# Tuning a minibinder against a bacterial monooxygenase

The target is an antibiotic biosynthesis monooxygenase from a Chloroflexota bacterium: MEAARGKPGPITWCAPARALEKPVSELTVIAHITTDPSKTEQFIEIFSENLINVHEEAGCLHYTLHRNTEEPEKLVVVERWTSAEALAEHAVASHMNAMREKAAGMSLNTEVLKFAKIDAPGMPEKSNI

The starting binder has 63 residues: QNFFFPFSDMDYEIDEQLIQLARLARNAPDPAEKERYIREAKELIRQYPSEDARWIYRLLFVN

Here is the predicted structure of the unmutated complex.
Amino acid sequence: MEAARGKPGPITWCAPARALEKPVSELTVIAHITTDPSKTEQFIEIFSENLINVHEEAGCLHYTLHRNTEEPEKLVVVERWTSAEALAEHAVASHMNAMREKAAGMSLNTEVLKFAKIDAPGMPEKSNI
Amino acid sequence: QNFFFPFSDMDYEIDEQLIQLARLARNAPDPAEKERYIREAKELIRQYPSEDARWIYRLLFVN
Repeated sequence: MEAARGKPGPITWCAPARALEKPVSELTVIAHITTDPSKTEQFIEIFSENLINVHEEAGCLHYTLHRNTEEPEKLVVVERWTSAEALAEHAVASHMNAMREKAAGMSLNTEVLKFAKIDAPGMPEKSNI
Repeated sequence: QNFFFPFSDMDYEIDEQLIQLARLARNAPDPAEKERYIREAKELIRQYPSEDARWIYRLLFVN
């Protein structure tokens, strides 16, 4: 981004008070996945094989898989993306489609929740996930 | 139900066009050009509705 331009408009350069290269709002995503209990381990393996591909996406800031400690068929993906466009690019990425094909029939439900992080002043670096 | 990430539709052309239109709209130098890109995205969804395309559209153009 320089991003900030599919094509730079000449007016953008003539509007100095707007730094149009400023980042758009990040998204935090919590994806709840309920797996078929007989297929949870296989789902985790397939999903985990794709994690490195997701981390190679330029818009991926965080992407981790978590297992509910009391309901082992229930998983959560905690995610952070540079923008809504980055999340959209993730959704349609070829590695995601390949993973979905391998995991077909192994999940019963997926719910994707999107959040804007509320920043508190003066927080240390570890407050960033 | 997987209306956010359906496993059945892999038509990349419409989804990629929506993403490109969203970037153009965000970077548009004036409101008329921004509105034009948004109108193009609405028309694309009207012509080629799918669960994937609608999910992408809502993510990028609605809130």

Helices 1 and 3 of the binder meet a helical stretch of the target, where nonpolar A84, L87, A88 and V92 sit beside acidic E85 and E89. The binder's N-terminal loop reaches toward target R100 and the strand carrying target T110.

All structures and effects here are computed, by comparing predicted interfaces, and none is measured. Each candidate is made from the parent, the best design so far, and judged against it. Residues belong to the binder unless marked as the target's.

## The helical face and its flanking loop

Predicted binding strength for the W55E candidate is far lower than for the parent. In helix 3, W55 rests against target L87; with glutamate there, the binder cannot be placed reliably. A charged group is probably a poor substitute for a broad ring against leucine. W55 stays.

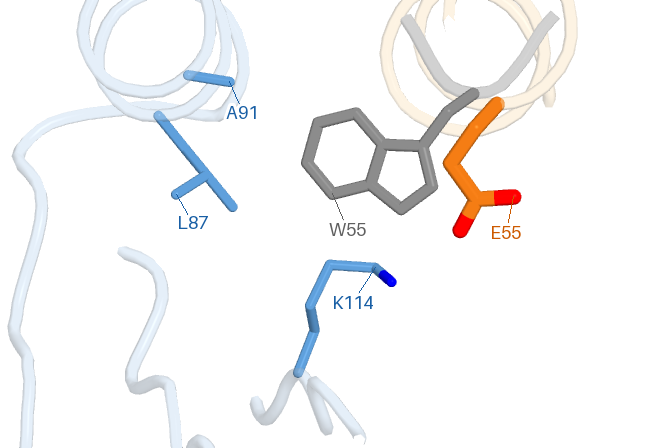
W55E laid onto the parent's pose near target L87, A91 and K114, with the old side chain gray, the new one orange and target residues blue. Throughout, dashed lines are the polar contacts of just the one model drawn; a bond that most other predictions lack is treated as absent in the text.

The next candidate combines F3P, F4M, I38V and N63Q, and the expected consequence is strengthened binding. In the loop, F4 only grazes target V112, whereas M4 lies against target S107 and forms a backbone hydrogen bond to target T110. P3 brushes target N109, and positions 38 and 63 make no lasting contact. Flexible methionine may seat the loop better, though its share is not isolated. All four substitutions carry forward.

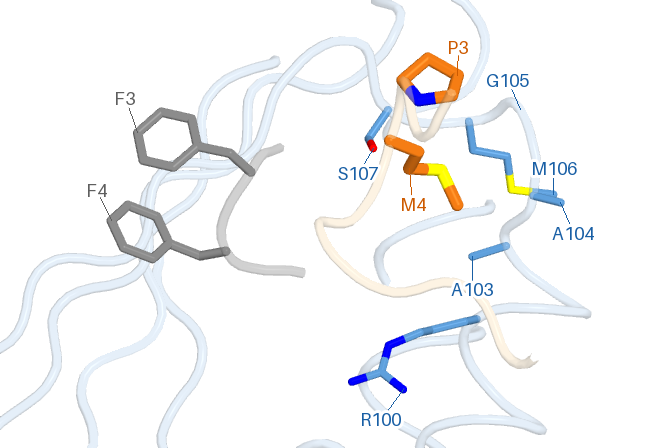
F4M and F3P, with the old binder laid onto the new pose, near target R100, A103 and S107.

Our model estimates that Y12I boosts binding. In helix 1, Y12 touches target V92 and N97 and hydrogen-bonds to the latter; I12 keeps only the valine contact. The binder shifts, bringing M10 against target R100 and R23 into a salt bridge with target E85, while F7 leaves target A91. Giving up a hydrogen bond can apparently pay if a smaller side chain improves the overall fit. I12 is kept.

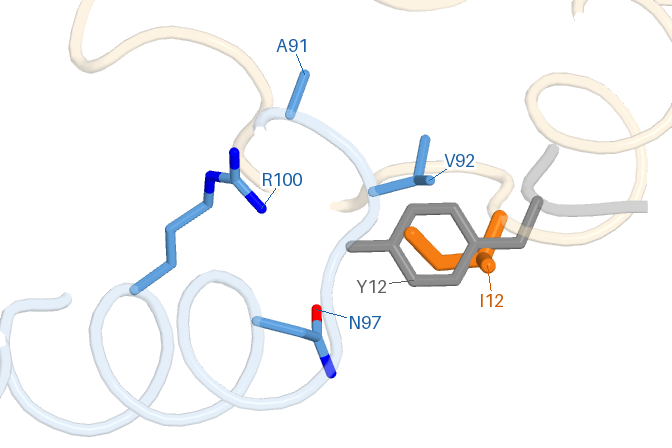
Y12I beside target A91, V92, N97 and R100.

Together, M4I and L59K are predicted to hurt badly. L59 in helix 3 nestles among target A84, L87, A88 and K114, but K59 retains only the first. Position 4 trades one faint contact for another, the binder moves, and L60 loses target A88. Putting a charge in a largely nonpolar patch beside a target lysine is the likely problem, although M4I may contribute. Neither is kept.

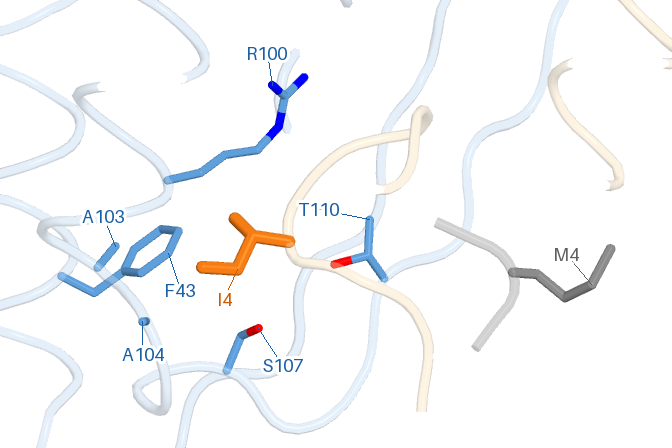
M4I, with the old binder laid onto the new pose, near target F43, R100, S107 and T110.

## Around target A88 and E85

Introduced into the binder, N2K and I19Y give a modelled affinity that is severely compromised. In the parent, N2 has no stable partner, while I19 in helix 1 fits against target A88, E89 and V92. The candidate has no dependable pose. Tyrosine may be too bulky between the helices, but the two effects cannot be separated. The parent stands.

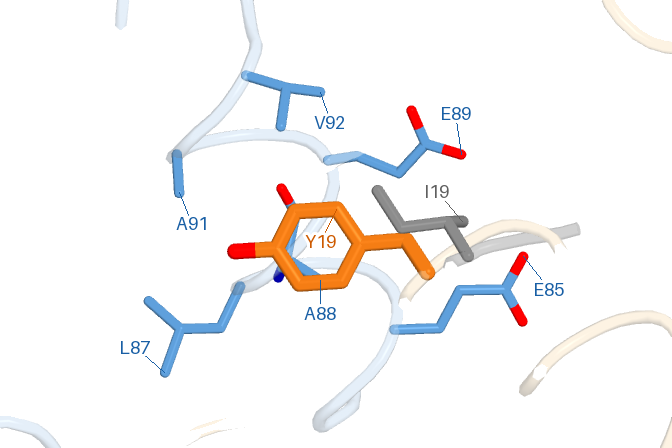
I19Y laid onto the parent's pose near target A88, E89 and V92.

According to the prediction, the I56Y candidate binds far worse than the parent. I56 in helix 3 only skims target V92, yet tyrosine leaves the binder without a convincing placement. A lightly contacting position may still lack room for a ring. I56 stays.

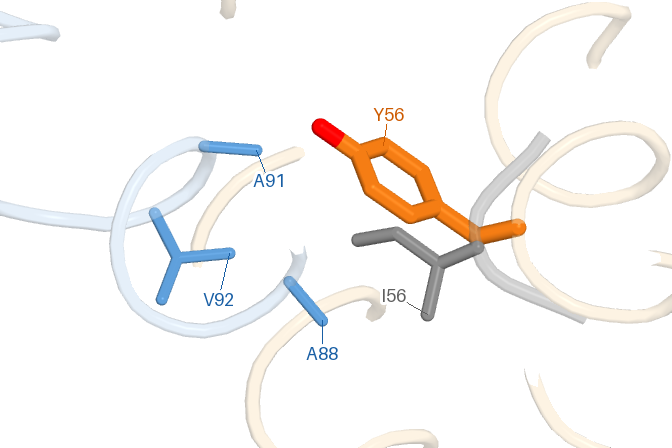
I56Y laid onto the parent's pose near target A88, A91 and V92.

For the candidate with N2P, E16S, I19L and R26D, computed binding strength is far below the parent's. No trustworthy pose emerges. Of the residues replaced, only I19 is firmly engaged; E16 grazes target V92, and R26 grazes target V24 and E85. Leucine's different branching could spoil the fit, or aspartate could repel target E85. All four are dropped.

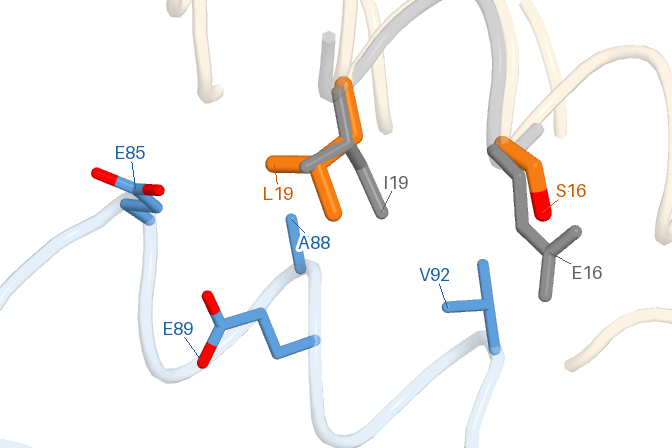
I19L and E16S beside target E85, A88, E89 and V92.

The predicted consequence of R26K with N27R is stronger binding. Position 26 gives up its faint contacts with target V24 and E85, and neither new helix 1 residue holds the target steadily. The pose changes, but the contacts do not explain the gain. Both substitutions enter the parent.

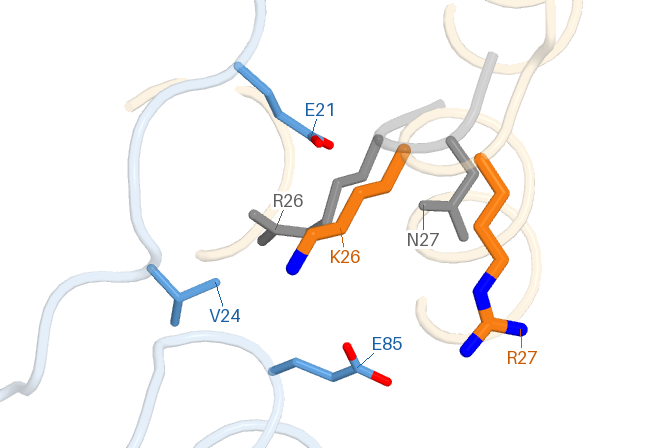
R26K and N27R near target E21, V24 and E85.

## The loop's nonpolar patch and helix 1

Our model estimates that M4F with F7Y diminishes binding. In this parent, F7 sits among target I33, F43, F47, M99 and T110, whereas Y7 finds no steady partner. F4 does settle against target M99 and R100, and the salt bridge to target E85 passes from R23 to K26. Tyrosine's hydroxyl plausibly suits the greasy patch poorly, though it is not tested alone. The parent is retained.

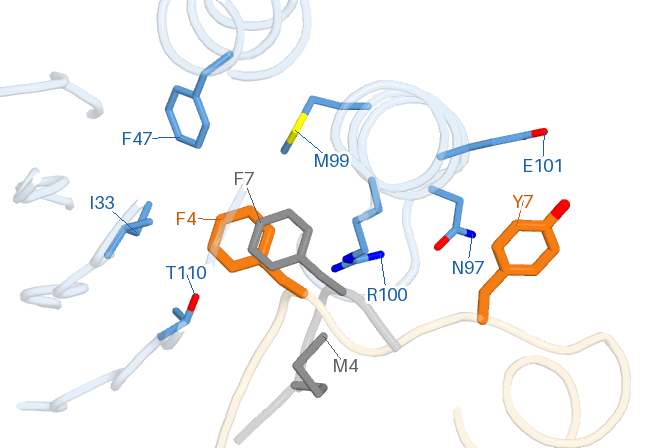
M4F and F7Y, with the old binder laid onto the new pose, near target I33, F47, M99 and R100.

The paired change E13A and E16R seems, in the model, to help. R16 preserves the contact that E16 makes with target V92 and adds a hydrogen bond to that residue's backbone, a job suited to arginine's long reach. Position 13 stays off the interface. As the binder shifts, P3 meets target L108 and M4 engages target R100 and S107, while M10 loses its contact. The gain may therefore be spread across helix and loop. Both are kept.

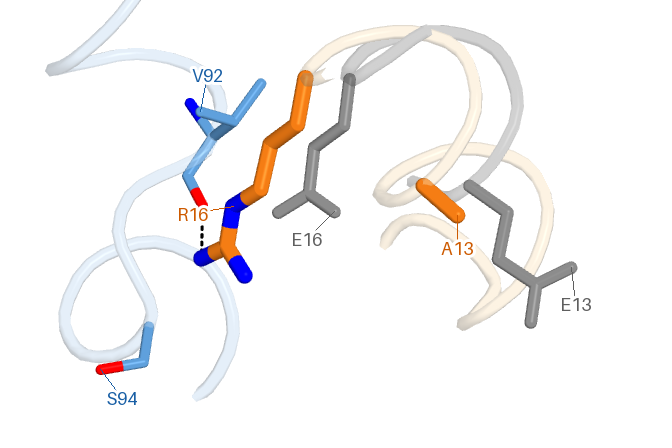
E16R and E13A near target V92 and S94.

Introduced together, R23K, K26N and P29S give an expected affinity that is roughly conserved. R23 forms salt bridges with target E85 and E89, and K23 keeps only the second. However, N26 hydrogen-bonds to target E85 and L60 leans against it, perhaps compensating. Position 29 remains out of contact. The parent is unchanged.

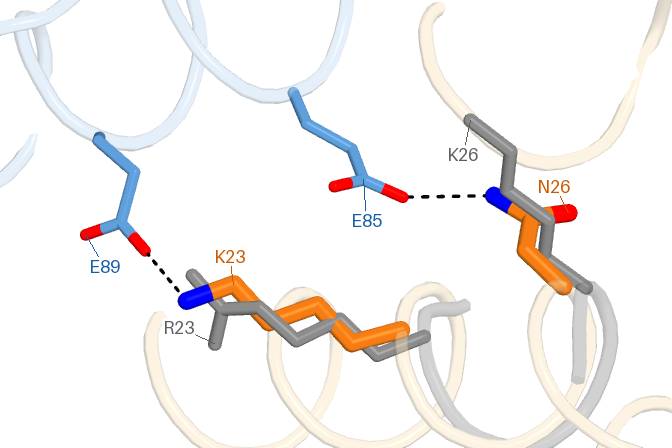
R23K and K26N beside target E85 and E89.

## The N-terminal loop and the target strand

According to the prediction, the candidate with N2E, P3R and F7Q binds far worse than the parent. N2 loses its backbone pairing with target T110, and P3 its contact with target L108. Position 7 lets go of target N97 and R100, and even the unchanged M4 leaves target F43 and M99. These charged and polar replacements appear to unseat the loop, and none is kept.

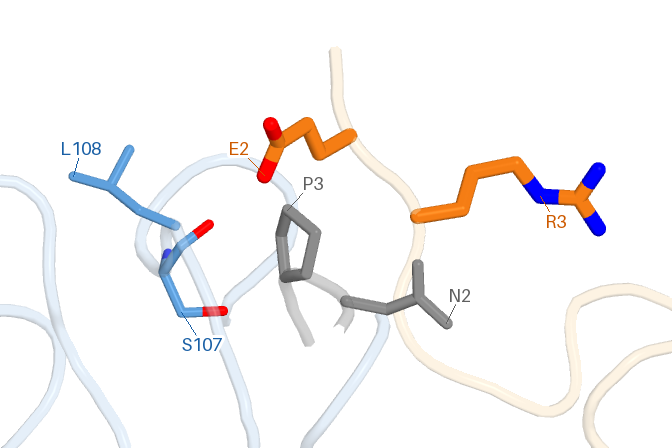
N2E and P3R, with the old binder laid onto the new pose, near target S107 and L108.

Modelled binding strength for Q1F is about level with the parent. Q1 rests on target N109, while F1 merely brushes target T110. Nearby, N2 changes how it hydrogen-bonds to target T110, P3 trades target L108 for target R100 and T110, and M4 leaves target R100. These exchanges seem to cancel, and the parent stands.

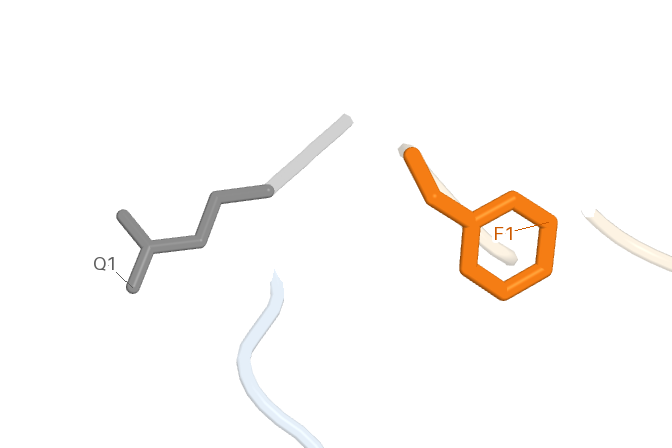
Q1F, with the old binder laid onto the new pose and no target residue close enough to draw.

When Q1F comes with D15S and K34R, the computed consequence is strengthened binding. The loop rearranges as it does with Q1F alone, so the gain presumably needs at least one of the other two. Yet S15 in helix 1 touches target V92 less than D15 does, and position 34 in helix 2 has no steady partner, leaving the cause unclear. All three carry forward.

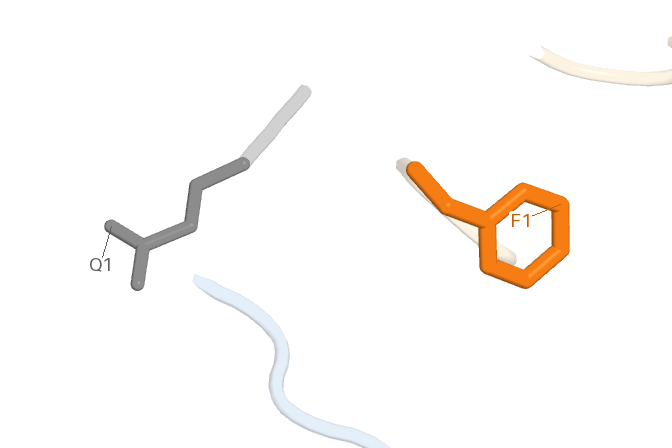
Q1F in the triple substitution, with the old binder laid onto the new pose and no target residue within drawing range.

Our model estimates that M4A, F5L, I12T and L59K together greatly diminish binding. M4 spans target F43, M99 and T110, but A4 reaches only the first. T12 has a looser hold on target V92, K59 again keeps only target A84, and position 5 stays marginal. F1 finds new contacts on the target helix as the pose shifts, but these apparently cannot offset the lost nonpolar packing. The candidate is discarded.

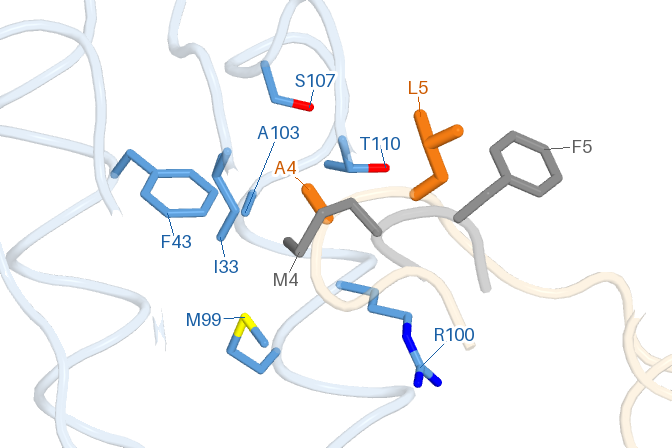
M4A and F5L near target F43, M99, R100, S107 and T110.

The combination of F5K and I14V is predicted to do essentially nothing. Either side chain at position 5 only skims target R100, and position 14 makes no lasting contact, which probably explains the tolerance. The parent stays.

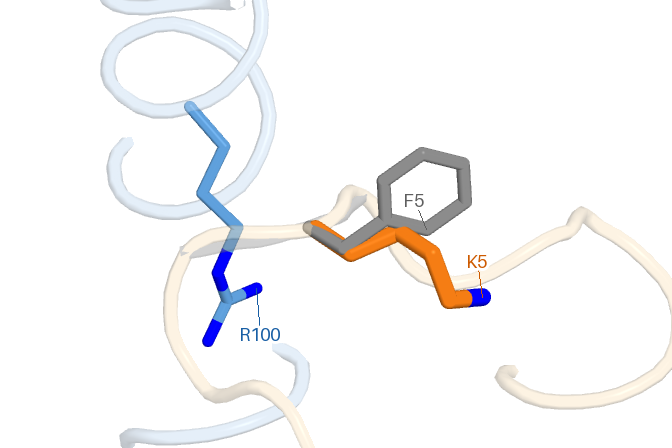
F5K beside target R100.

## The assembled interface

The best design carries Q1F, F3P, F4M, Y12I, E13A, D15S, E16R, R26K, N27R, K34R, I38V and N63Q. Its interface is confidently modelled, and it is predicted to bind far better than the starting binder.

Its sequence is: FNPMFPFSDMDIAISRQLIQLARLAKRAPDPAERERYVREAKELIRQYPSEDARWIYRLLFVQ

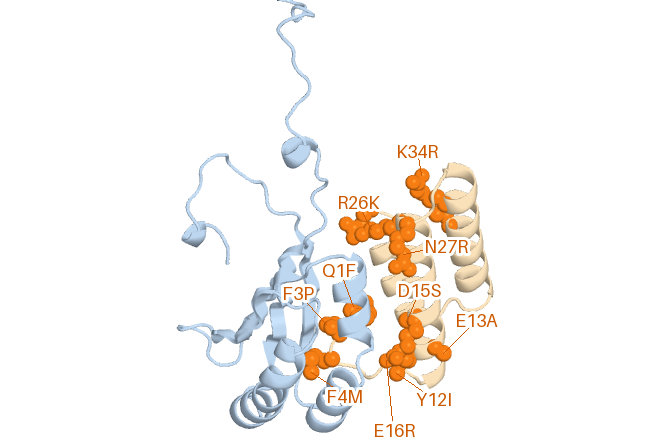
The final complex, with the target pale blue, the binder pale orange and side chains that differ from the start as orange spheres.

The predictions favor a closely fitted nonpolar face against target A84, L87, A88 and V92, supplied by I12, I19, W55, I56, L59 and L60. Single substitutions support isoleucine over tyrosine at 12 and 56, and tryptophan over glutamate at 55. Evidence for I19 and L59 comes from combined changes, and L60 is never varied.

Around that face, the favored designs place positive side chains: R23 and K26 by target E89 and E85, and R16 near target V92. In the loop, they keep hydrophobic M4 against target F43 and M99, and F7 against target A91, V92 and R100, with N2 and P3 holding the strand at target T110.

The models argue against charge at 55 and extra bulk at 56. Less directly, they disfavor lysine at 59, reshaping I19, and polar replacements for P3 and F7.